Biochemist: The target is a bacterial TfoX N-terminal domain-containing protein.

Target sequence: MSRQFADHICDVLSPLGPVTARAMFGGFGIYLDGLMFGLIAWDTLFLKADDGNRAMFEDAGAARFKPWEDRPMTMPYWEVPADVLEDGAQLCAWGRAAFDAALRTRKPKSKRTGKGRR

Starting minibinder: FEELVIFLIKNNPPKELKKILFFIMIYLADKMGMTQKENDKAQKRILSLVDKYGSPETKRVVHAN

The predicted pose of the binder on its target:
Amino acid sequence: MSRQFADHICDVLSPLGPVTARAMFGGFGIYLDGLMFGLIAWDTLFLKADDGNRAMFEDAGAARFKPWEDRPMTMPYWEVPADVLEDGAQLCAWGRAAFDAALRTRKPKSKRTGKGRR
Amino acid sequence: FEELVIFLIKNNPPKELKKILFFIMIYLADKMGMTQKENDKAQKRILSLVDKYGSPETKRVVHAN
């Protein structure tokens, strides 16, 4: 697992905009416009999905990201197949769909309970 | 939050801690709605706690990204 893989992903996805990879404790978060839409763990790229783009992962038989085997904790990130990773046009299409999914599921920050008005 | 992070630092082996911290960063982005910049600030704070409370082994493992 290396920063070079993360940089390569960002380069391939650059038609979407200024995609960045942020190192975080042994992996990377993949961001566009401040919004995470992918992650890298164990030299594997995972992309965000919701009901709007899940079919492309299901049709490919892609595995869902599972942080722990002994808990039903899942995250809405799915493994990108190797043949998609090798085809820059496909990866961009999947990345665009993932970013759209991140926008659809974006949570605005809650107001803080601290009252720092004035 | 800081107390939780300090507890995790003291009660987990270095590699497991690193995995837990990675999950926390994803959770902050997805469930708490943190932007990249807010997530970066949270990561810096967590790293300072690791530096302050972690063993030399823990610091080495966590910083080796």
């Amino acid at each position: 697992m290396s920063r070079q893989f993360a940089d390569h992903i960002c380069d391939v996805l650059s038609p979407l905009g200024p995609v960045t990879a942020r190192a975080m404790f042994g992996g990377f978060g993949i961001y566009l416009d401040g919004l995470m839409f992918g992650l890298i763990a164990w030299d594997t790229l995972f992309l965000k999905a919701d009901d709007g783009n899940r079919a492309m992962f299901e049709d490919a038989g892609a595995a869902r990201f599972k942080p722990w085997e002994d808990r039903p904790m899942t995250m809405p990130y799915w493994e990108v197949p190797a043949d998609v990773l090798e085809d820059g046009a496909q990866l961009c299409a999947w990345g665009r769909a993932a970013f759209d999914a991140a926008l659809r599921t974006r949570k605005p920050k809650s107001k803080r309970t601290g009252k720092g008005r004035r | 939050f800081e107390e939780l992070v300090i507890f995790l630092i003291k009660n987990n082996p270095p590699k497991e801690l690193k995995k837990i911290l990675f999950f926390i960063m994803i959770y902050l982005a997805d469930k708490m709605g943190m932007t990249q910049k807010e997530n970066d600030k949270a990561q810096k704070r967590i790293l300072s706690l690791v530096d302050k409370y972690g063993s030399p082994e823990t610091k080495r493992v966590v910083h080796a990204n």

Structural biologist: All the structures and binding effects here are predicted by computation, not measured in a laboratory.

Biochemist: Tell me whether the first trial, F22L/I26V/Q36E, compromises binding.

Structural biologist: It doesn't; predicted binding strengthens. In the binder's second helix, Leu22 keeps target Met24 but gives up Gly27 and Ala41, while Val26 adds target Met36 and Tyr77. In the third helix, Glu36 preserves the glutamine's hydrogen bonds and adds a salt bridge to target Arg22. No edit can take sole credit, and all three enter the running best.

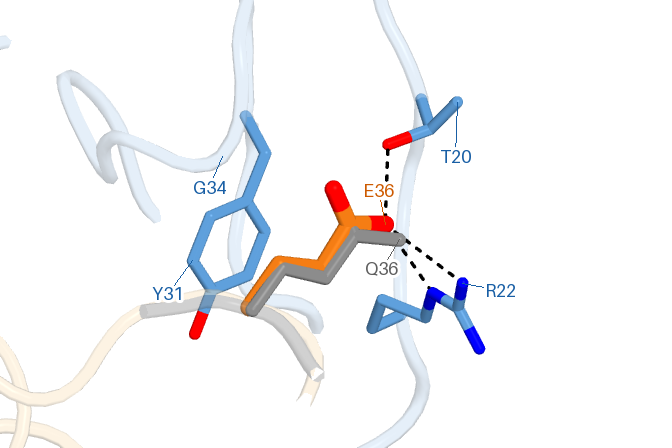
Q36E beside target Thr20, Arg22, Tyr31 and Gly34, with the old side chain gray, the new one orange and target residues blue. These views use one predicted model apiece and draw its polar contacts as dashes; some don't hold up in repeat predictions, and the text doesn't count them.

Biochemist: Sort K19I/M25F/N65S into a bin: stronger binder, weaker binder or no change.

Structural biologist: Much weaker, by prediction. Binder Ile19 reaches target Trp42 but loses the lysine's hydrogen bond to the Pro67 backbone. Binder Phe25 keeps the methionine's partners, and the terminal Ser65 lets go of target Gly26. The lost hydrogen bond is one suspect among several.

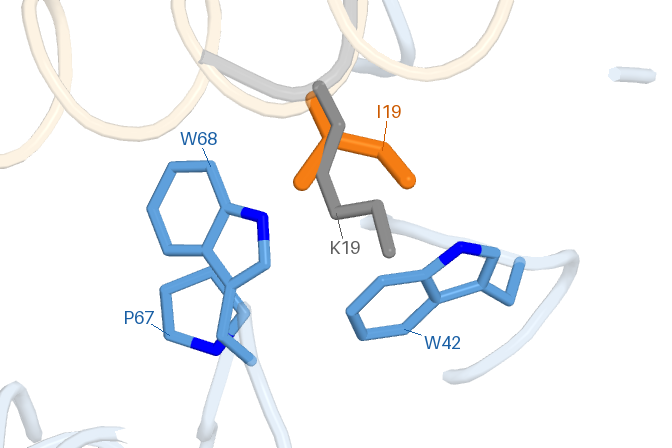
K19I with target Trp42, Pro67 and Trp68.

Biochemist: Would ordering F1M give me a better binder than I have now?

Structural biologist: Yes, a far better one in the prediction, so Met1 is carried forward. Neither phenylalanine nor methionine at the binder's N-terminus touches the target steadily, and the contacts don't explain the gain.

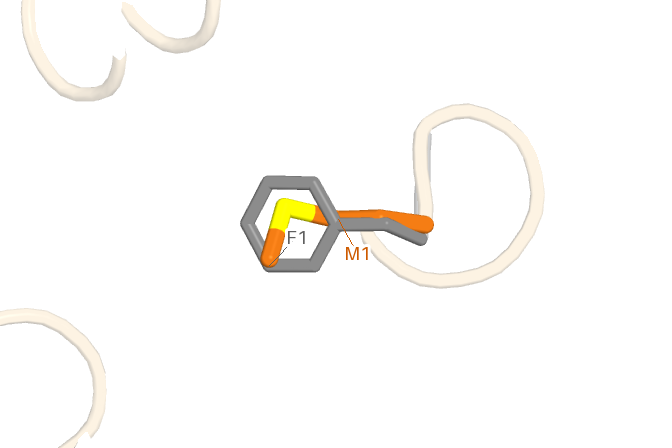
F1M, with no target residue close enough to draw.

Biochemist: Could T35D/N39L weaken the interaction?

Structural biologist: Unlikely; it should strengthen it, and both edits join the running best. The old residues only grazed the target. Now Asp35, in a binder loop, forms a salt bridge with target Lys109, and Leu39, in the third helix, rests against target Tyr31. Either could help, although binder Asp30 loses its hydrogen bond to target Tyr77.

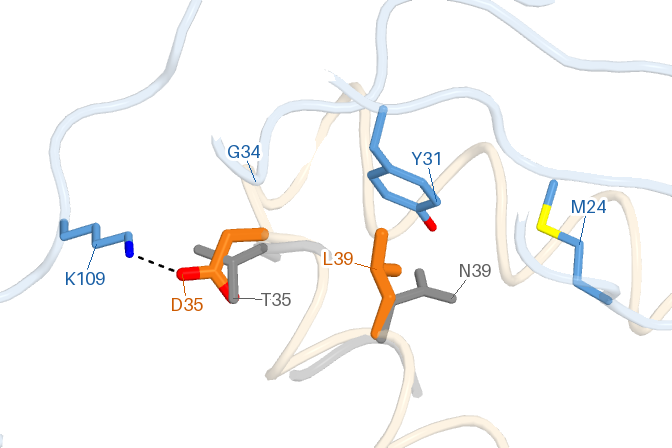
T35D/N39L with target Met24, Tyr31, Gly34 and Lys109.

Biochemist: Would swapping the running best for the D30W variant improve our hit?

Structural biologist: No, it's a predicted setback. Asp30, in the binder's second helix, pairs with target Lys48 and lies against Met75, Pro76 and Tyr77. Tryptophan loses Lys48 and Tyr77, and binder Tyr27 and Lys31 come away from Met75. This spot seems to prefer a compact acid to a bulky ring.

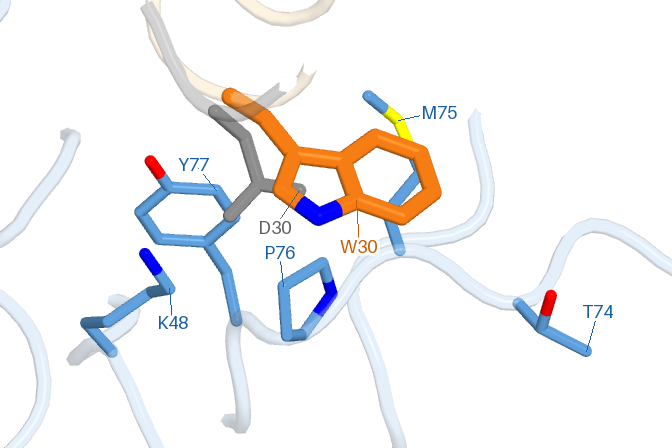
D30W with target Lys48, Thr74, Met75, Pro76 and Tyr77.

Biochemist: Is the I20L/A29G variant a weaker or stronger partner?

Structural biologist: Apparently neither, in the model, so the running best stands. Binder Leu20 meets target Trp68 just as isoleucine did. With Gly29, both that position and binder Val26 lose target Met36, which suggests those contacts are dispensable.

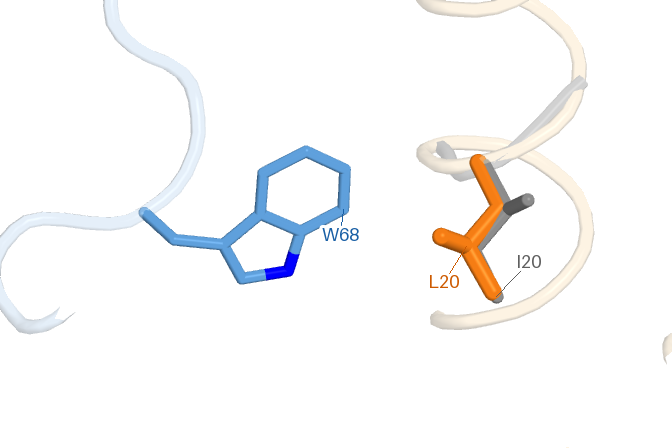
I20L beside target Trp68.

Biochemist: Tell me if I46V compromises binding.

Structural biologist: No, predicted binding is intact, though no better, so Ile46 stays. Valine is one carbon smaller, yet still reaches target Phe25 from the binder's third helix.

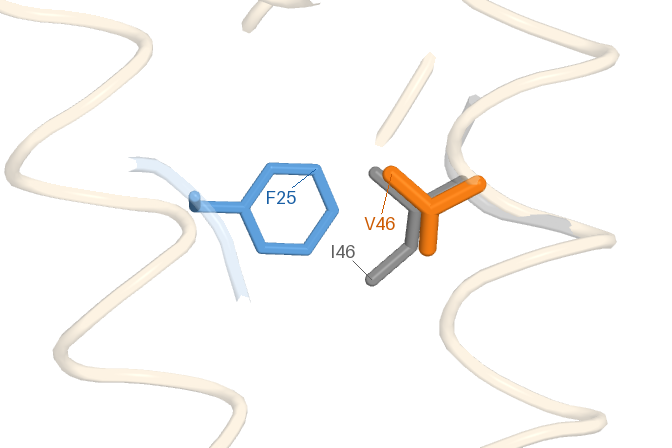
I46V beside target Phe25.

Biochemist: Which bin for E16M/A29I: stronger, weaker or unchanged?

Structural biologist: Far weaker, as modelled. Binder Met16 loses the glutamate's hydrogen bond to target Trp68, and binder Lys19 slips off that ring too. Ile29 touches target Met24 as well as Met36, but its branched bulk may displace the helix. Either edit could be responsible.

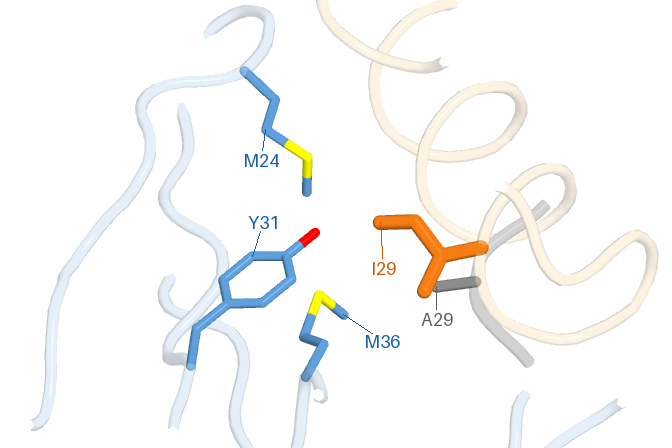
A29I with target Met24, Tyr31 and Met36.

Biochemist: Would I get a better binder by ordering K19W/K31D?

Structural biologist: No, expect a much worse one. Binder Trp19 trades target Pro67 and Trp68 for Trp42, losing the backbone hydrogen bond. Binder Asp31 abandons the lysine's contact with target Met75 and only brushes Lys107. Both replacements of Lys19 so far remove that hydrogen bond, but neither comes alone.

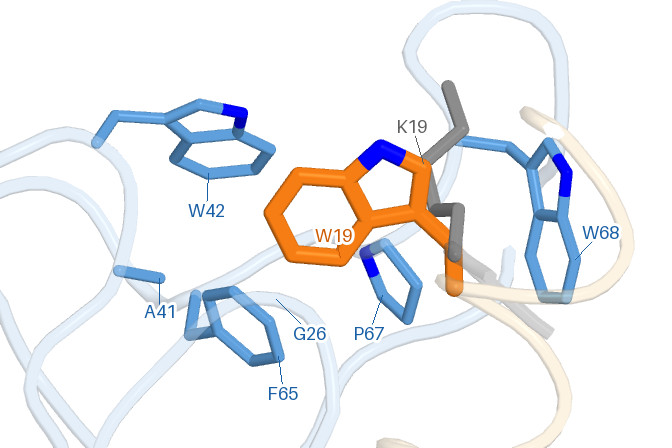
K19W with target Gly26, Ala41, Trp42, Phe65, Pro67 and Trp68.

Biochemist: Could D35Q weaken the interaction?

Structural biologist: Unlikely; it should stay similar, and Asp35 is retained. The neutral glutamine gives up the salt bridge to target Lys109 and leans on Gly34. That bridge therefore looks optional, hinting that Leu39 mattered more in the earlier pair.

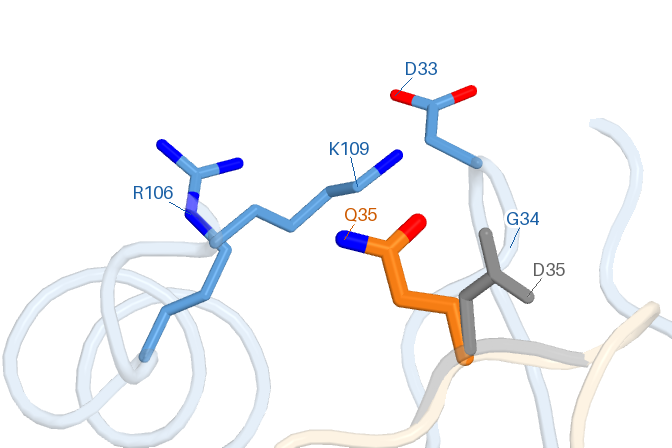
D35Q with target Asp33, Gly34, Arg106 and Lys109.

Biochemist: Would moving to L22F/E36Q improve our hit?

Structural biologist: No, restoring those starting residues is a computed step backward. Binder Gln36 loses the salt bridge to target Arg22. Binder Phe22 touches more than leucine did, adding target Gly27, Leu39, Ala41 and Phe65, but its helix neighbours lose contacts with Met36, Pro67 and Thr74. The ring may gain its contacts at their expense.

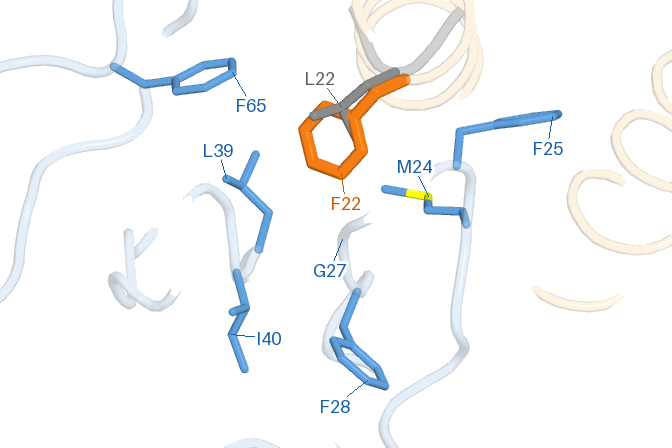
L22F with target Met24, Phe25, Gly27, Phe28, Leu39, Ile40 and Phe65.

Biochemist: Is L22P a weaker or stronger partner?

Structural biologist: Much weaker, the prediction says. Binder residue 22 shifts from target Met24 to Phe25, while binder Lys18 loses that Phe25 and Lys19 loses Pro67. Proline lacks the backbone NH that a helix uses for hydrogen bonding, so it probably distorts this stretch.

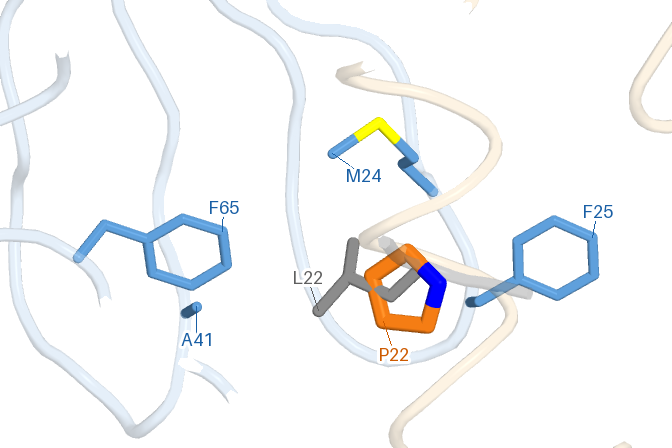
L22P with target Met24, Phe25, Ala41 and Phe65.

Biochemist: Tell me whether D40E compromises binding.

Structural biologist: No, modelled binding holds level, and Asp40 stays. From the binder's third helix, the longer glutamate lies less snugly against target Arg22 but keeps the salt bridge. Either acid seems to serve.

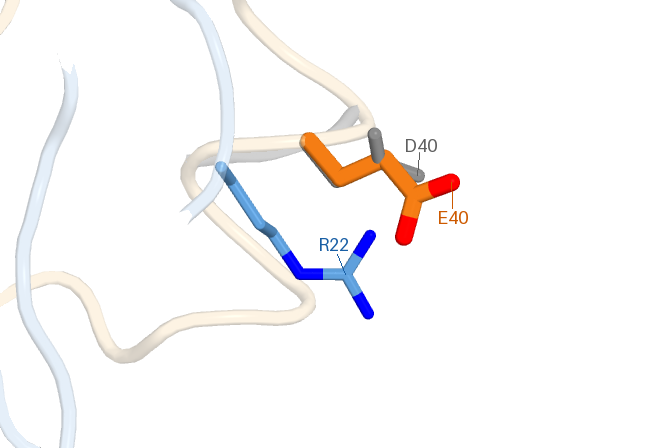
D40E beside target Arg22.

Biochemist: Sort E36V: stronger, weaker or no change?

Structural biologist: No predicted change, so Glu36 remains. Valine forfeits the hydrogen bond to target Thr20 and the salt bridge to Arg22, but still sits against Arg22, Tyr31 and Gly34 and keeps the backbone hydrogen bond to Gly34. Charge looks unnecessary here, which points tentatively to binder Phe22 as the problem in L22F/E36Q.

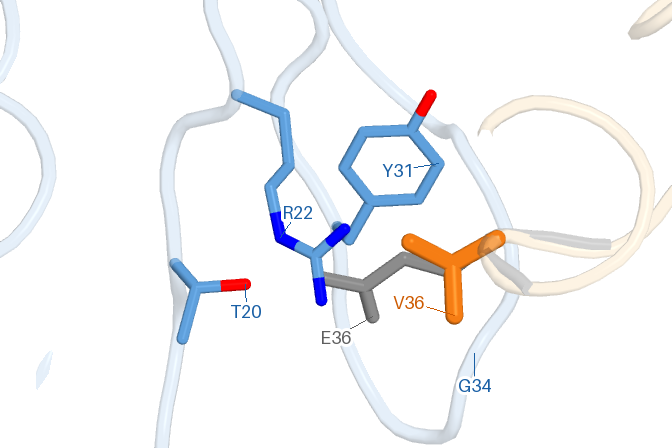
E36V with target Thr20, Arg22, Tyr31 and Gly34.

Biochemist: Would ordering K18I/I20H/G33E get me a better binder?

Structural biologist: No, a worse one is predicted. Binder Ile18 only skims target Phe25, where lysine made firm contact, while His20 keeps target Trp68. In the binder's loop, Glu33 finds little to hold, and nearby Asp35 and Glu36 lose their bonds to target Lys109 and Thr20. Replacing a flexible glycine may strain the loop, but the causes can't be separated.

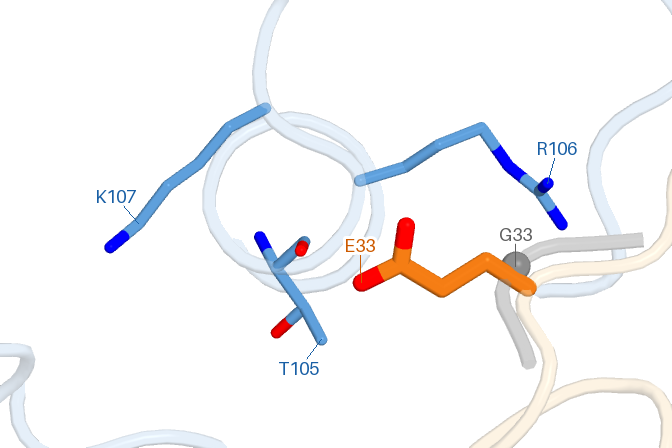
G33E with target Thr105, Arg106 and Lys107.

Biochemist: Could K31I/L39F weaken the interaction?

Structural biologist: Yes, it likely weakens it greatly. Binder Ile31 hardly reaches target Met75, against which the long lysine lay, and binder Phe39 leaves target Tyr31 for Met24. Contacts with target Met36, Phe65 and Thr74 also disappear, so the second helix may sit differently. Either edit might drive that.

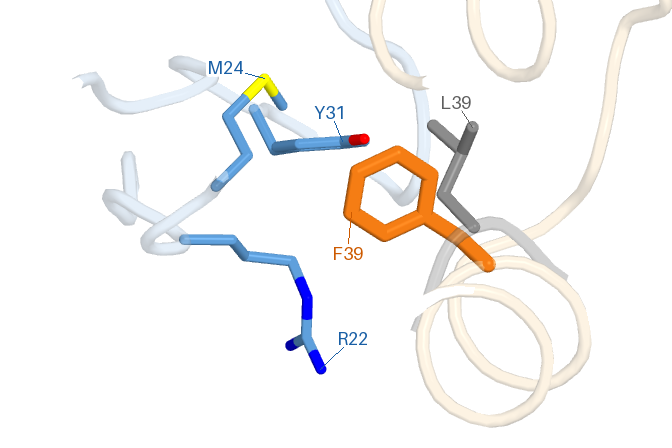
L39F with target Arg22, Met24 and Tyr31.

Biochemist: Would swapping the running best for K18R/F23E improve our hit?

Structural biologist: No, that's a large predicted setback. Binder Arg18 keeps target Phe25 and adds Gly26. Phe23, in the binder's second helix, nestled among target Phe65, Pro67, Trp68, Met73, Thr74 and Met75. Glutamate retains only Pro67 and forms a salt bridge with Arg71, probably a poor exchange.

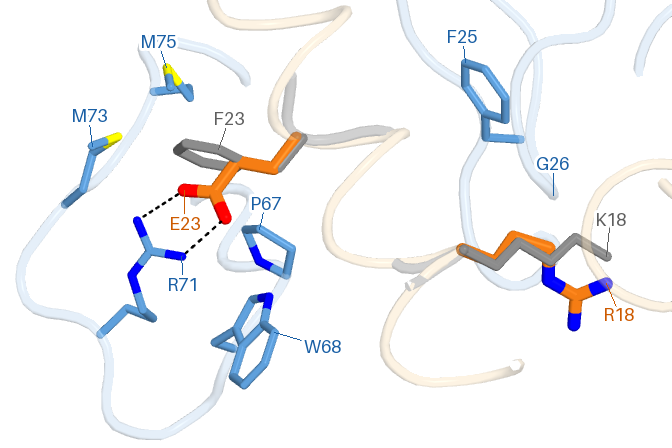
K18R/F23E with target Phe25, Gly26, Pro67, Trp68, Arg71, Met73 and Met75.

Biochemist: And is F23E alone a weaker or stronger partner?

Structural biologist: Far weaker in the model, so this edit suffices without K18R. The salt bridge to target Arg71 forms again, but the ring's hydrophobic contacts largely vanish, and binder Lys19 loses target Pro67. A charged carboxylate seems unable to replace an aromatic ring in so nonpolar a pocket.

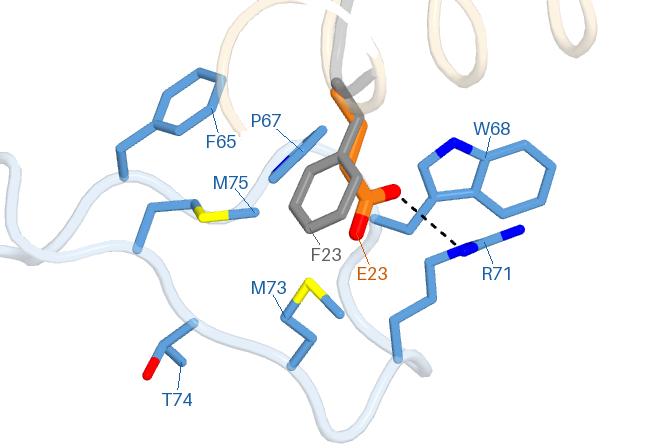
F23E with target Phe65, Pro67, Trp68, Arg71, Met73, Thr74 and Met75.

Biochemist: Tell me if L22H/D35N/E36D compromises binding.

Structural biologist: Yes, predicted binding is badly compromised. Binder His22 replaces leucine's nonpolar contact with target Met24 by a hydrogen bond to its backbone. Binder Asn35 loses target Lys109, and Asp36 loses Thr20 but keeps Arg22. Those losses were tolerated in earlier trials, so the polar His22 is the likeliest cause, though it isn't isolated.

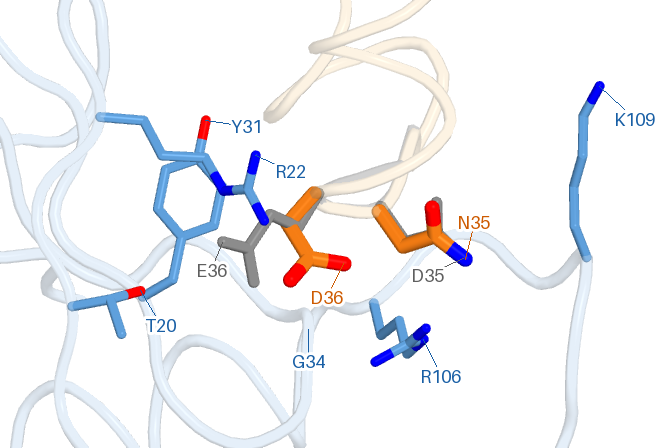
D35N/E36D with target Thr20, Arg22, Tyr31, Gly34, Arg106 and Lys109.

Biochemist: Which design is best overall?

Structural biologist: The one carrying F1M/F22L/I26V/T35D/Q36E/N39L, predicted to bind far better than the start, with a confidently modelled interface.

Final sequence: MEELVIFLIKNNPPKELKKILLFIMVYLADKMGMDEKELDKAQKRILSLVDKYGSPETKRVVHAN

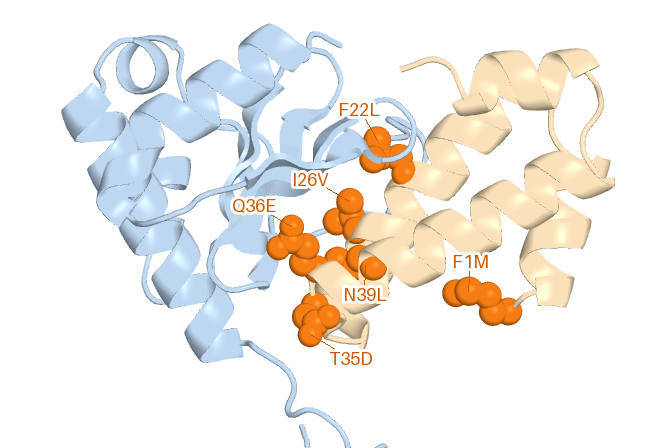
The final complex, with the target pale blue, the binder pale orange and side chains that differ from the start as orange spheres.

Biochemist: So what does this target want from a binder?

Structural biologist: The predictions favor an unbroken second helix laying nonpolar side chains against the target. The clearest case is binder Phe23, in the pocket formed by target Phe65, Pro67, Trp68 and Met75. Beside it, they favor leucine at binder position 22 against target Met24, with valine at 26 and a small residue at 29. Around target Phe25, aliphatic binder residues such as Leu21, Ile46 and Leu47 supply further contact, and valine serves equally at 46.

Among polar binder residues, they favor Asp30 opposite target Lys48 and, less certainly, Glu16, Lys19 and Lys31, which change only alongside other edits. Either acid suits binder position 40 opposite target Arg22, while the salt bridges from 35 and 36 each look optional. Binder Leu39 against target Tyr31 probably helps, and Met1 is favored for reasons the contacts don't reveal.

The predictions argue against glutamate at binder position 23, proline at 22 and tryptophan at 30, and more tentatively against phenylalanine or histidine at 22 and extra bulk at 29 or 39.